# Side-chain swaps in a nanobody against an HNH motif protein

The target is an HNH endonuclease signature motif containing protein from Heyndrickxia oleronia.

Target sequence: MRLFKVNGVDMYKCESCGTLFEFDHRSKIAVCVSCRPVITPQMKLVNKFRELNAEYIEELAQARIDKSLFSNQKRRARLANVIDSYTAEQWEFCKRYFNYRCAYCGKYGKLTQDHVKPLSKGGNNTVDNIVPACRSCNCAKHDNELTFWYRNRPFYSPERESKIIEYLTLVASSD

Starting nanobody (VHH): DVQLQASGGGSVQAGGSLRLSCVASQNLDSGYVLGWYRQVPGSQRERVALIHDGGALYAGSVEGRFTISRDNAKNSIYLQMNNLKPEDSAVYYCRAIGDDSYWGQGTQVTVSS

The predicted pose of the binder on its target:
């Protein structure tokens, strides 16, 4: 199958009808949308199995991360002499609240526990001080103040900032 | 506006169980945080339990004894209260938190020793 350049776009010539269509690097389908075969029940089943396996692998990866996070955060809290009451159930609630996305950039991926007030500055390892963050955002924030650091990011979102504040207020144990 | 109707309160002896129900006037999507709060006269309203997208949080004083659950088909949330103690006596309120916050009317729970 030949690849053509049309106005800088990679194109294939449909092997069935000759129509030029845009190359999809993921699918590598050699026929245009009009000539594609109907997806059979067997093809649907195979595709569903692949999706479920991909989700399962991601869940396993997050589970390994979570195991390491709790071990490390308990050690760090002890060394910093701060309160440590954070549980796996609280972490699961946190991840679900943020739709399994980084609280800062909104991307899916492996999640770490970011202490909004850093442990090094007296922040506690508690439900009212933790949000989910990708490793990139967590590392970039380091021990900086949330508002100053976040508002200077190219991905800054007032909506996500509000969601963080609302979440932390909601889960605080004292009213 | 969302309207919430709480029920299931009553009197029970210590060690007993009650189940609170709260019915919403409309279907609430998974984006809502739903919860139960309680208040003793002269005190601030206390968070008891929250539920969001199948995840739950509990106040430390009720953990292991209370269970929050949701039935989307019935637009309802529940609080199963086991091993009740006199200090659990309060007016219990359900709450729905979306763009706005809505409260149900309270239901009295009284636990006698």
């Amino acid at each position: 199958m030949r690849l053509f350049k049309v106005n800088g776009v990679d194109m294939y010539k449909c092997e069935s009808c000759g129509t030029l269509f845009e190359f999809d690097h993921r699918s590598k389908i050699a026929v245009c949308v009009s000539c594609r075969p109907v997806i059979t029940p067997q093809m649907k089943l195979v595709n569903k199995f692949r999706e479920l396996n991909a989700e399962y692998i991601e869940e396993l990866a997050q589970a390994r991360i979570d195991k390491s996070l709790f071990s490390n955060q308990k050690r760090r809290a002890r060394l910093a002499n701060v309160i440590d009451s954070y549980t796996a159930e609280q972490w699961e609630f946190c991840k679900r609240y943020f739709n399994y996305r980084c609280a800062y950039c909104g991307k899916y991926g492996k999640l770490t526990q970011d202490h909004v007030k850093p442990l090094s500055k007296g922040g506690n390892n508690t439900v009212d001080n933790i949000v989910p963050a990708c490793r990139s955002c967590n590392c970039a924030k380091h021990d900086n103040e949330l508002t100053f650091w976040y508002r200077n990011r190219p991905f800054y979102s007032p909506e996500r900032e509000s969601k963080i504040i609302e979440y932390l207020t909601l889960v605080a144990s004292s009213d | 506006d969302v309207q919430l109707q709480a029920s299931g309160g009553g009197s029970v002896q210590a060690g007993g169980s009650l189940r609170l129900s709260c019915v919403a006037s409309q279907n609430l999507d998974s984006g809502y945080v739903l919860g139960w709060y309680r208040q003793v006269p002269g005190s601030q309203r206390e968070r008891v339990a929250l539920i969001h997208d199948g995840g739950a949080l509990y106040a430390g004083s009720v953990e292991g004894r209370f269970t929050i659950s949701r039935d989307n088909a019935k637009n309802s949330i529940y609080l199963q209260m086991n091993n009740l103690k006199p200090e659990d006596s309060a007016v219990y309120y359900c709450r729905a938190i979306g763009d706005d916050s809505y409260w149900g009317q309270g239901t009295q729970v009284t636990v006698s020793s």

Numbering runs sequentially along each chain, without an antibody scheme. The site is mostly helical, with target Phe93, Tyr97, Leu170 and Val171 offering nonpolar surface near the positive Arg96. The binder covers this surface with Val33 in CDR1 and Leu50, His52 and Leu57 in CDR2, while framework Arg47 hydrogen-bonds to the target backbone.

All structures and binding outcomes here are computed, and none has been measured. Each step modifies the template, the best design so far.

## 1. G31N

Binder Gly31, in CDR1, has no stable contact with the target. G31N is predicted to loosen the binder's hold and is dropped. The variant cannot be placed reliably, and the contacts offer no explanation.

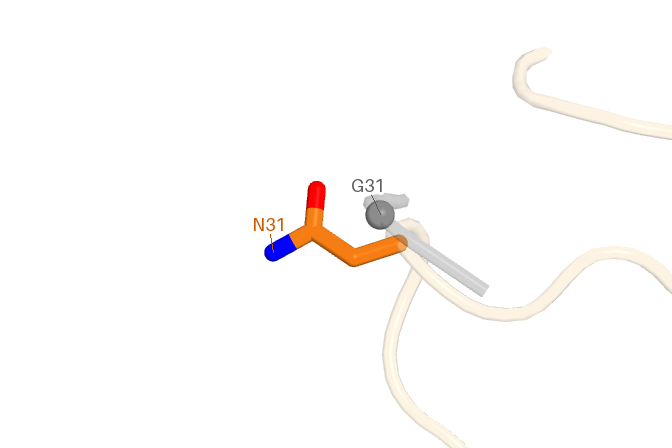
G31N, with the old residue gray and the new orange; target residues, blue elsewhere, are too distant to be drawn. Here and below, any dashes link polar atoms that lie close in one sampled model; the discussion ignores those that don't recur across predictions.

## 2. I51K

Binder Ile51, in CDR2, only grazes target Phe93. Much weaker binding is computed for I51K, so isoleucine stays. No dependable complex emerges. Ile51 may support the loop's shape in a way a charged side chain cannot.

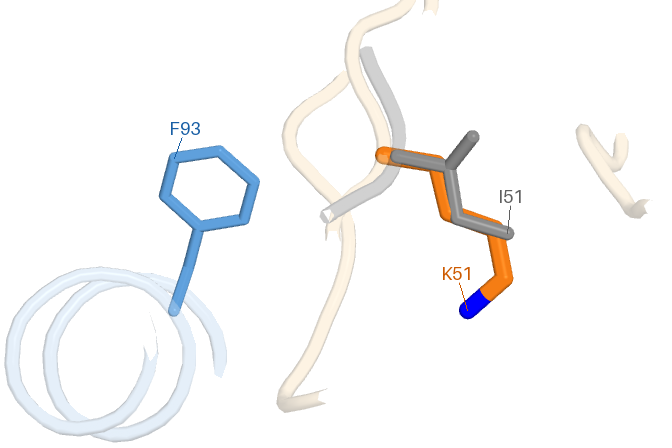
I51K laid onto the template's pose, with target Phe93.

## 3. D100G

Binder Asp100, in CDR3, makes no lasting target contact. D100G is predicted to enhance affinity and becomes the template. Glycine makes none either, and binder Arg47 loses its hydrogen bond to the backbone of target Leu170, so the contacts leave the gain unexplained.

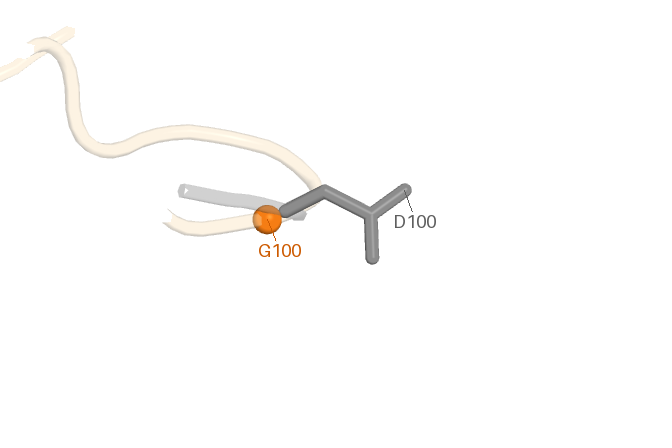
D100G, with no target residue near enough to draw.

## 4. G54E

Binder Gly54, in CDR2, brushes target Arg96. For predicted binding, G54E is strongly detrimental and is discarded. The variant has no reliable placement, despite the prospect of pairing opposite charges. This version of the loop may need glycine's small size or flexibility.

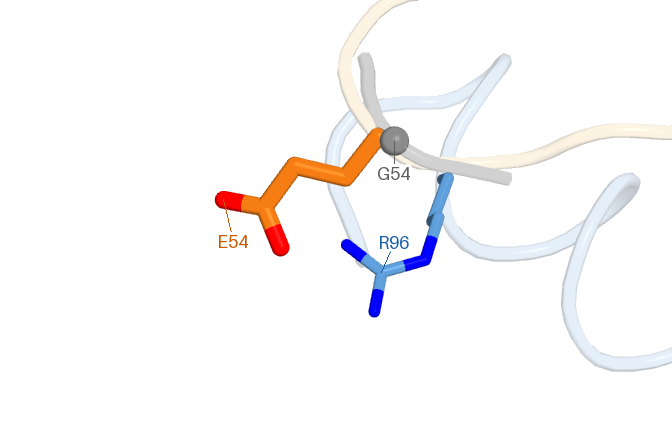
G54E with target Arg96.

## 5. G55Y

Binder Gly55, in CDR2, lightly contacts target Phe93 and Arg96. G55Y leaves the modelled hold about as it was and is not kept.

Tyrosine rests against target Glu92, Phe93 and Arg96, and binder Arg45 and Arg47 gain backbone hydrogen bonds to target Asp175 and Ser173. Binder Asp53 trades its backbone hydrogen bond to Arg96 for packing. Added contact need not mean added predicted affinity.

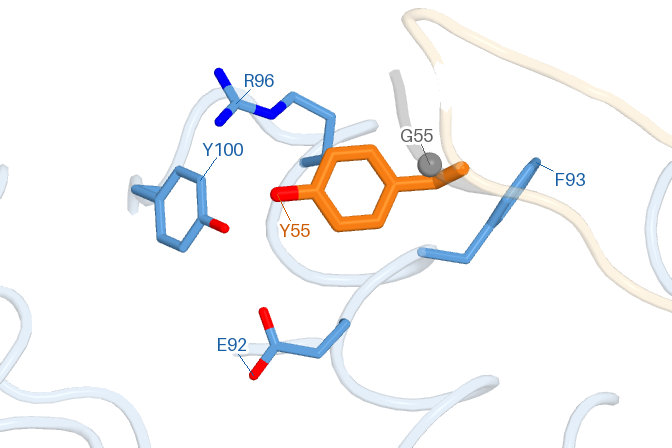
G55Y with target Glu92, Phe93, Arg96 and Tyr100.

## 6. G54A

G54A adds just a methyl group to binder Gly54, beside target Arg96. Computed binding is much weaker, and the template stands. Again no trustworthy complex results. Since alanine and glutamate both fare badly, crowding or backbone geometry in this template seems a likelier cause than charge.

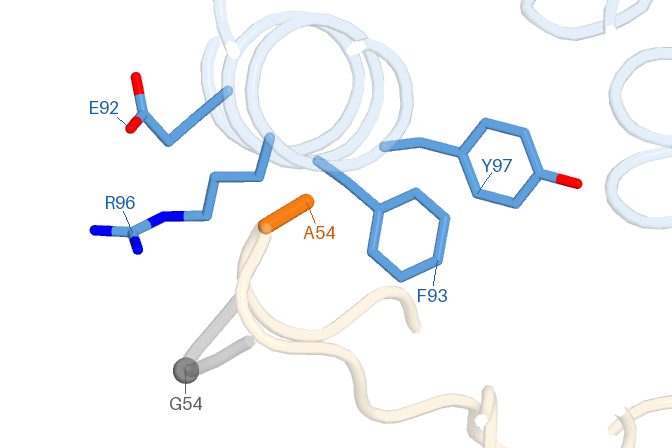
G54A laid onto the template's pose, with target Glu92, Phe93, Arg96 and Tyr97.

## 7. H52L/I97V

Binder His52 lies against target Phe93 and Tyr97, while Ile97, in CDR3, skims target Leu170. H52L/I97V is predicted to enhance affinity, and both swaps enter the template.

Leu52 keeps both aromatic contacts and reaches target Arg96, and Val97 meets target Glu166. Binder Arg45 and Arg47 form backbone hydrogen bonds with target Asp175 and Ser173, and Arg47 also leans on target Val171. Leucine plausibly suits the aromatic patch better than the more polar histidine, but either swap could supply the gain.

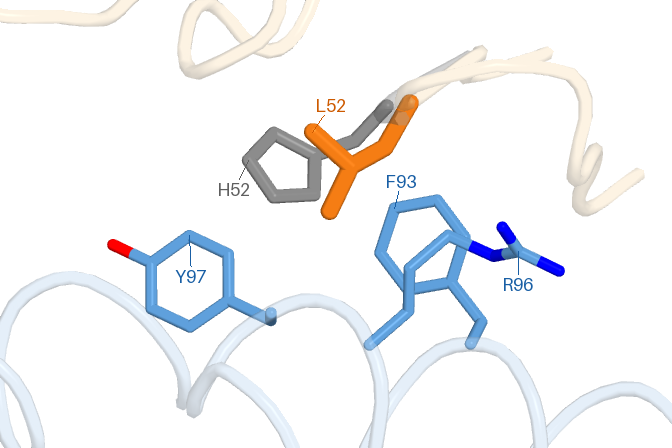
H52L with target Phe93, Arg96 and Tyr97.

## 8. A56K

Binder Ala56, in CDR2, has marginal contact with target Phe93. As far as predicted binding goes, A56K is beneficial and is carried forward. Lysine only brushes target Glu89 and Phe93. Attraction to the negative glutamate may help, although no salt bridge appears.

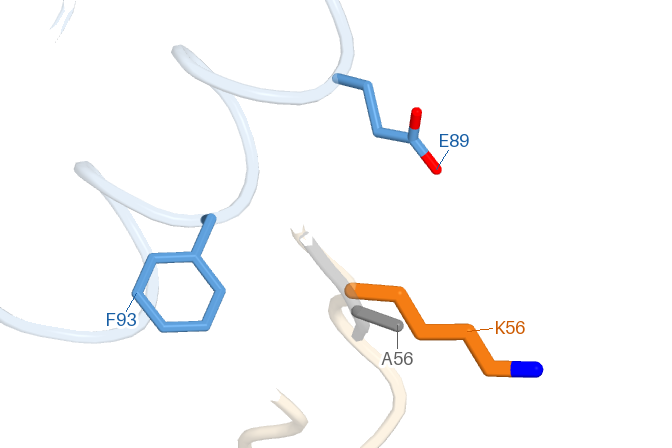
A56K with target Glu89 and Phe93.

## 9. G54K/G55A

Binder Gly54 now lacks any consistent target contact, and Gly55 grazes target Phe93 and Arg96. Tighter binding is computed for G54K/G55A, which becomes the template.

Ala55 settles against target Glu92 and Phe93, while Lys54 finds no steady partner. The backbone hydrogen bond to target Arg96 now comes from binder Ser30 instead of Asp53, which packs against that arginine. The new methyl may improve the fit, but neither swap is isolated. Position 54 accepts a side chain here, perhaps because its neighbors have changed since step 6.

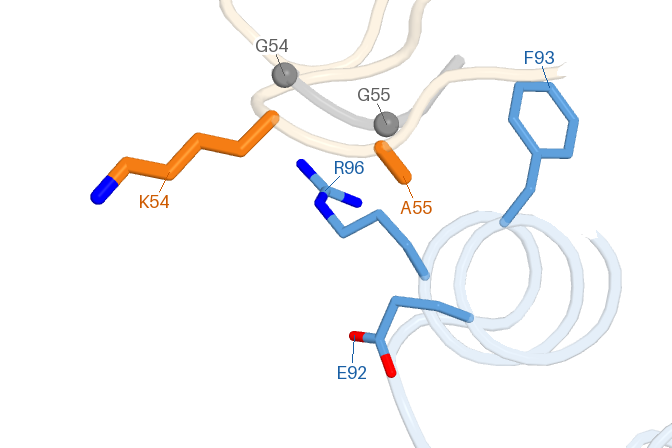
G54K/G55A with target Glu92, Phe93 and Arg96.

## 10. D53N

Binder Asp53, in CDR2, sits against target Arg96 and forms a salt bridge with it. D53N leaves the predicted hold looser, so aspartate stays. Asparagine scarcely reaches Arg96, and binder Ser30 loses its hydrogen bond there. The two side chains are similar in size, which points to the missing negative charge.

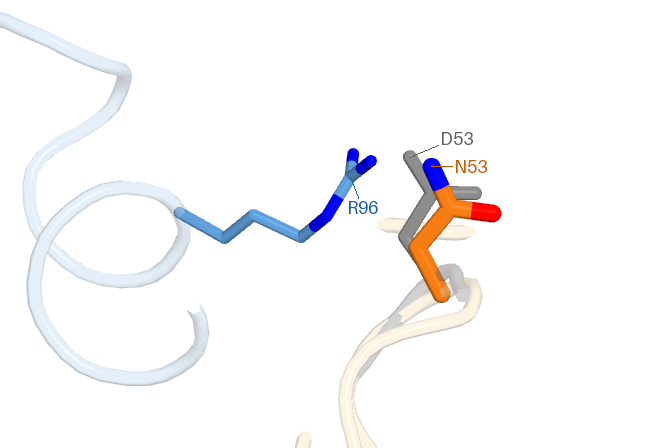
D53N with target Arg96.

## 11. I51F/L52K

Binder Ile51 skims target Phe93, while Leu52 nestles against Phe93, Arg96 and Tyr97. I51F/L52K is predicted to reduce affinity sharply and is rejected.

Phe51 remains peripheral. Lys52 keeps the aromatic contacts but loses target Arg96, as do the hydrogen bond from binder Ser30 and the packing from Asp53. Repulsion between lysine and arginine is plausible, though the bulkier Phe51 may contribute.

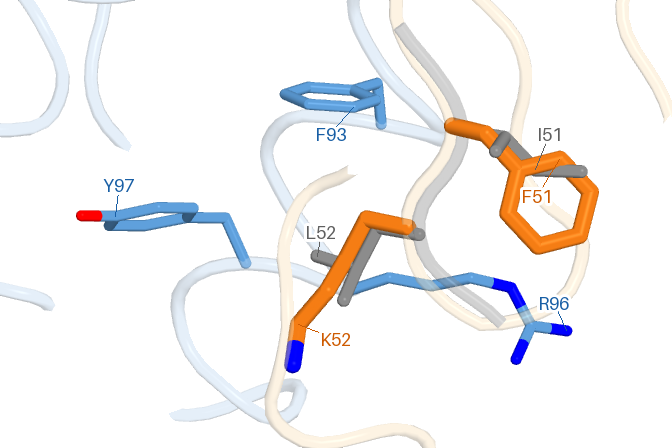
I51F/L52K with target Phe93, Arg96 and Tyr97.

## 12. S30N

Binder Ser30, in CDR1, hydrogen-bonds through its backbone to target Arg96. For modelled binding, S30N is roughly neutral, and serine is retained. Asparagine makes the same bond, probably because a backbone interaction depends little on the side chain.

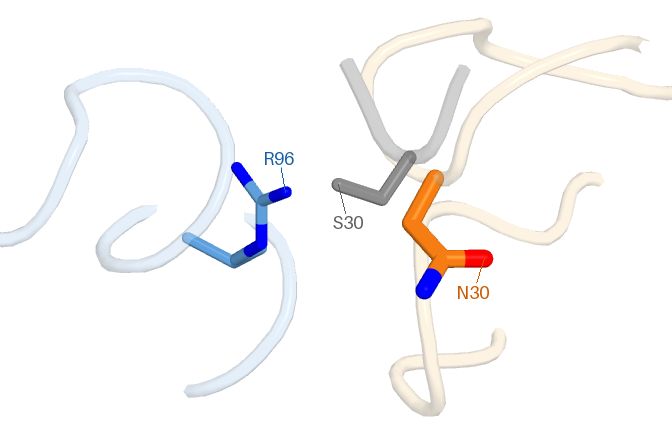
S30N with target Arg96.

## 13. L52R

L52R alone replaces the binder leucine that meets target Phe93, Arg96 and Tyr97. The predicted hold is far looser, so leucine remains. The variant cannot be positioned with confidence. As with lysine, a long, positive side chain probably fits poorly on nonpolar surface beside Arg96.

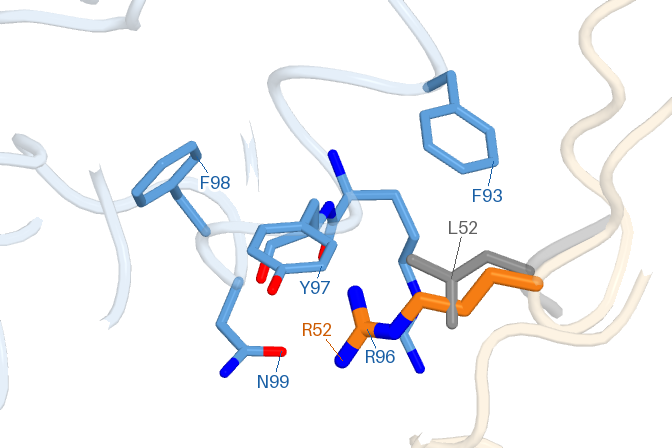
L52R laid onto the template's pose, with target Phe93, Arg96, Tyr97, Phe98 and Asn99.

## 14. G31D/G100N

Binder Gly31 now brushes target Arg96, while Gly100 has no stable target contact. Essentially unaltered binding is computed for G31D/G100N, and neither swap is kept. Asp31 forms a salt bridge with Arg96, and Asn100 gains no partner. The bridge may add little because binder Asp53 already pairs with that arginine, or the swaps may offset each other.

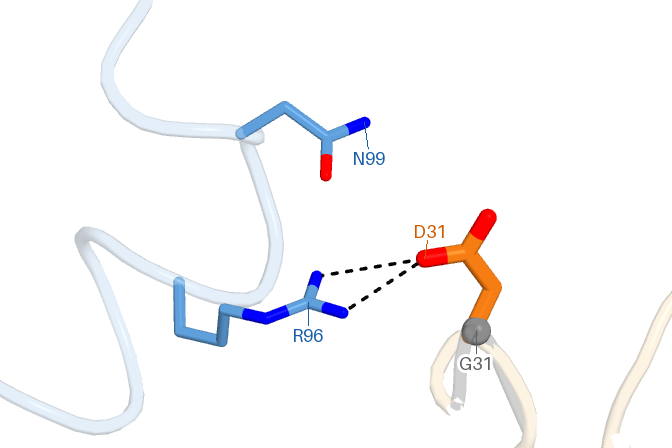
G31D with target Arg96 and Asn99.

## 15. L52G/D53E

Binder Leu52 covers target Phe93, Arg96 and Tyr97, and Asp53 supplies the salt bridge to Arg96. L52G/D53E is predicted to reduce affinity greatly, so the template stands. No reliable complex is found. Glycine presumably removes useful packing, and the longer glutamate may misplace the charge, but their effects cannot be separated.

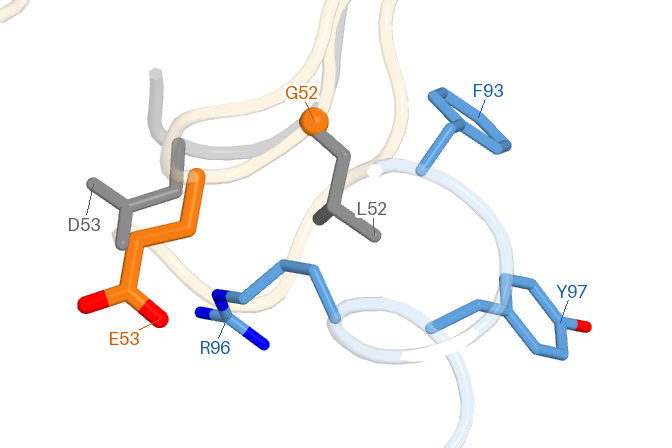
L52G/D53E laid onto the template's pose, with target Phe93, Arg96 and Tyr97.

## What this target wants from a binder

The best design is the template from step 9, H52L/G54K/G55A/A56K/I97V/D100G. Its interface is confidently modelled, and its predicted binding is far better than the starting nanobody's.

Final sequence: DVQLQASGGGSVQAGGSLRLSCVASQNLDSGYVLGWYRQVPGSQRERVALILDKAKLYAGSVEGRFTISRDNAKNSIYLQMNNLKPEDSAVYYCRAVGDGSYWGQGTQVTVSS

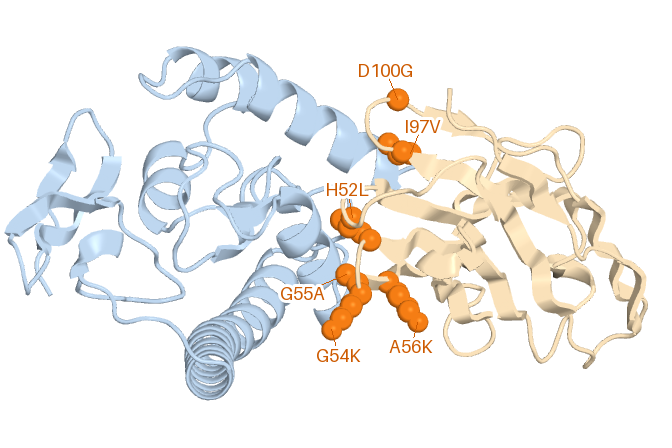
The final complex, with the target pale blue, the binder pale orange and the changed side chains as orange spheres.

The predictions favor nonpolar cover for target Phe93, Tyr97, Leu170 and Val171, supplied by binder Val33, Leu50, Leu52 and Leu57, with a small Ala55 against target Glu92 and Phe93. Positions 33, 50 and 57 are never varied, so their role rests on modelled contacts, as does that of binder Arg47, which hydrogen-bonds to the backbone of target Val171.

They also favor a negative Asp53 facing target Arg96, accompanied by the binder's backbone at position 30, and a lysine at 56 near target Glu89. They disfavor a positive side chain at binder position 52, lysine at 51 and loss of charge at 53. Position 54 calls for caution, since its tolerance for a side chain appears to depend on the surrounding loop.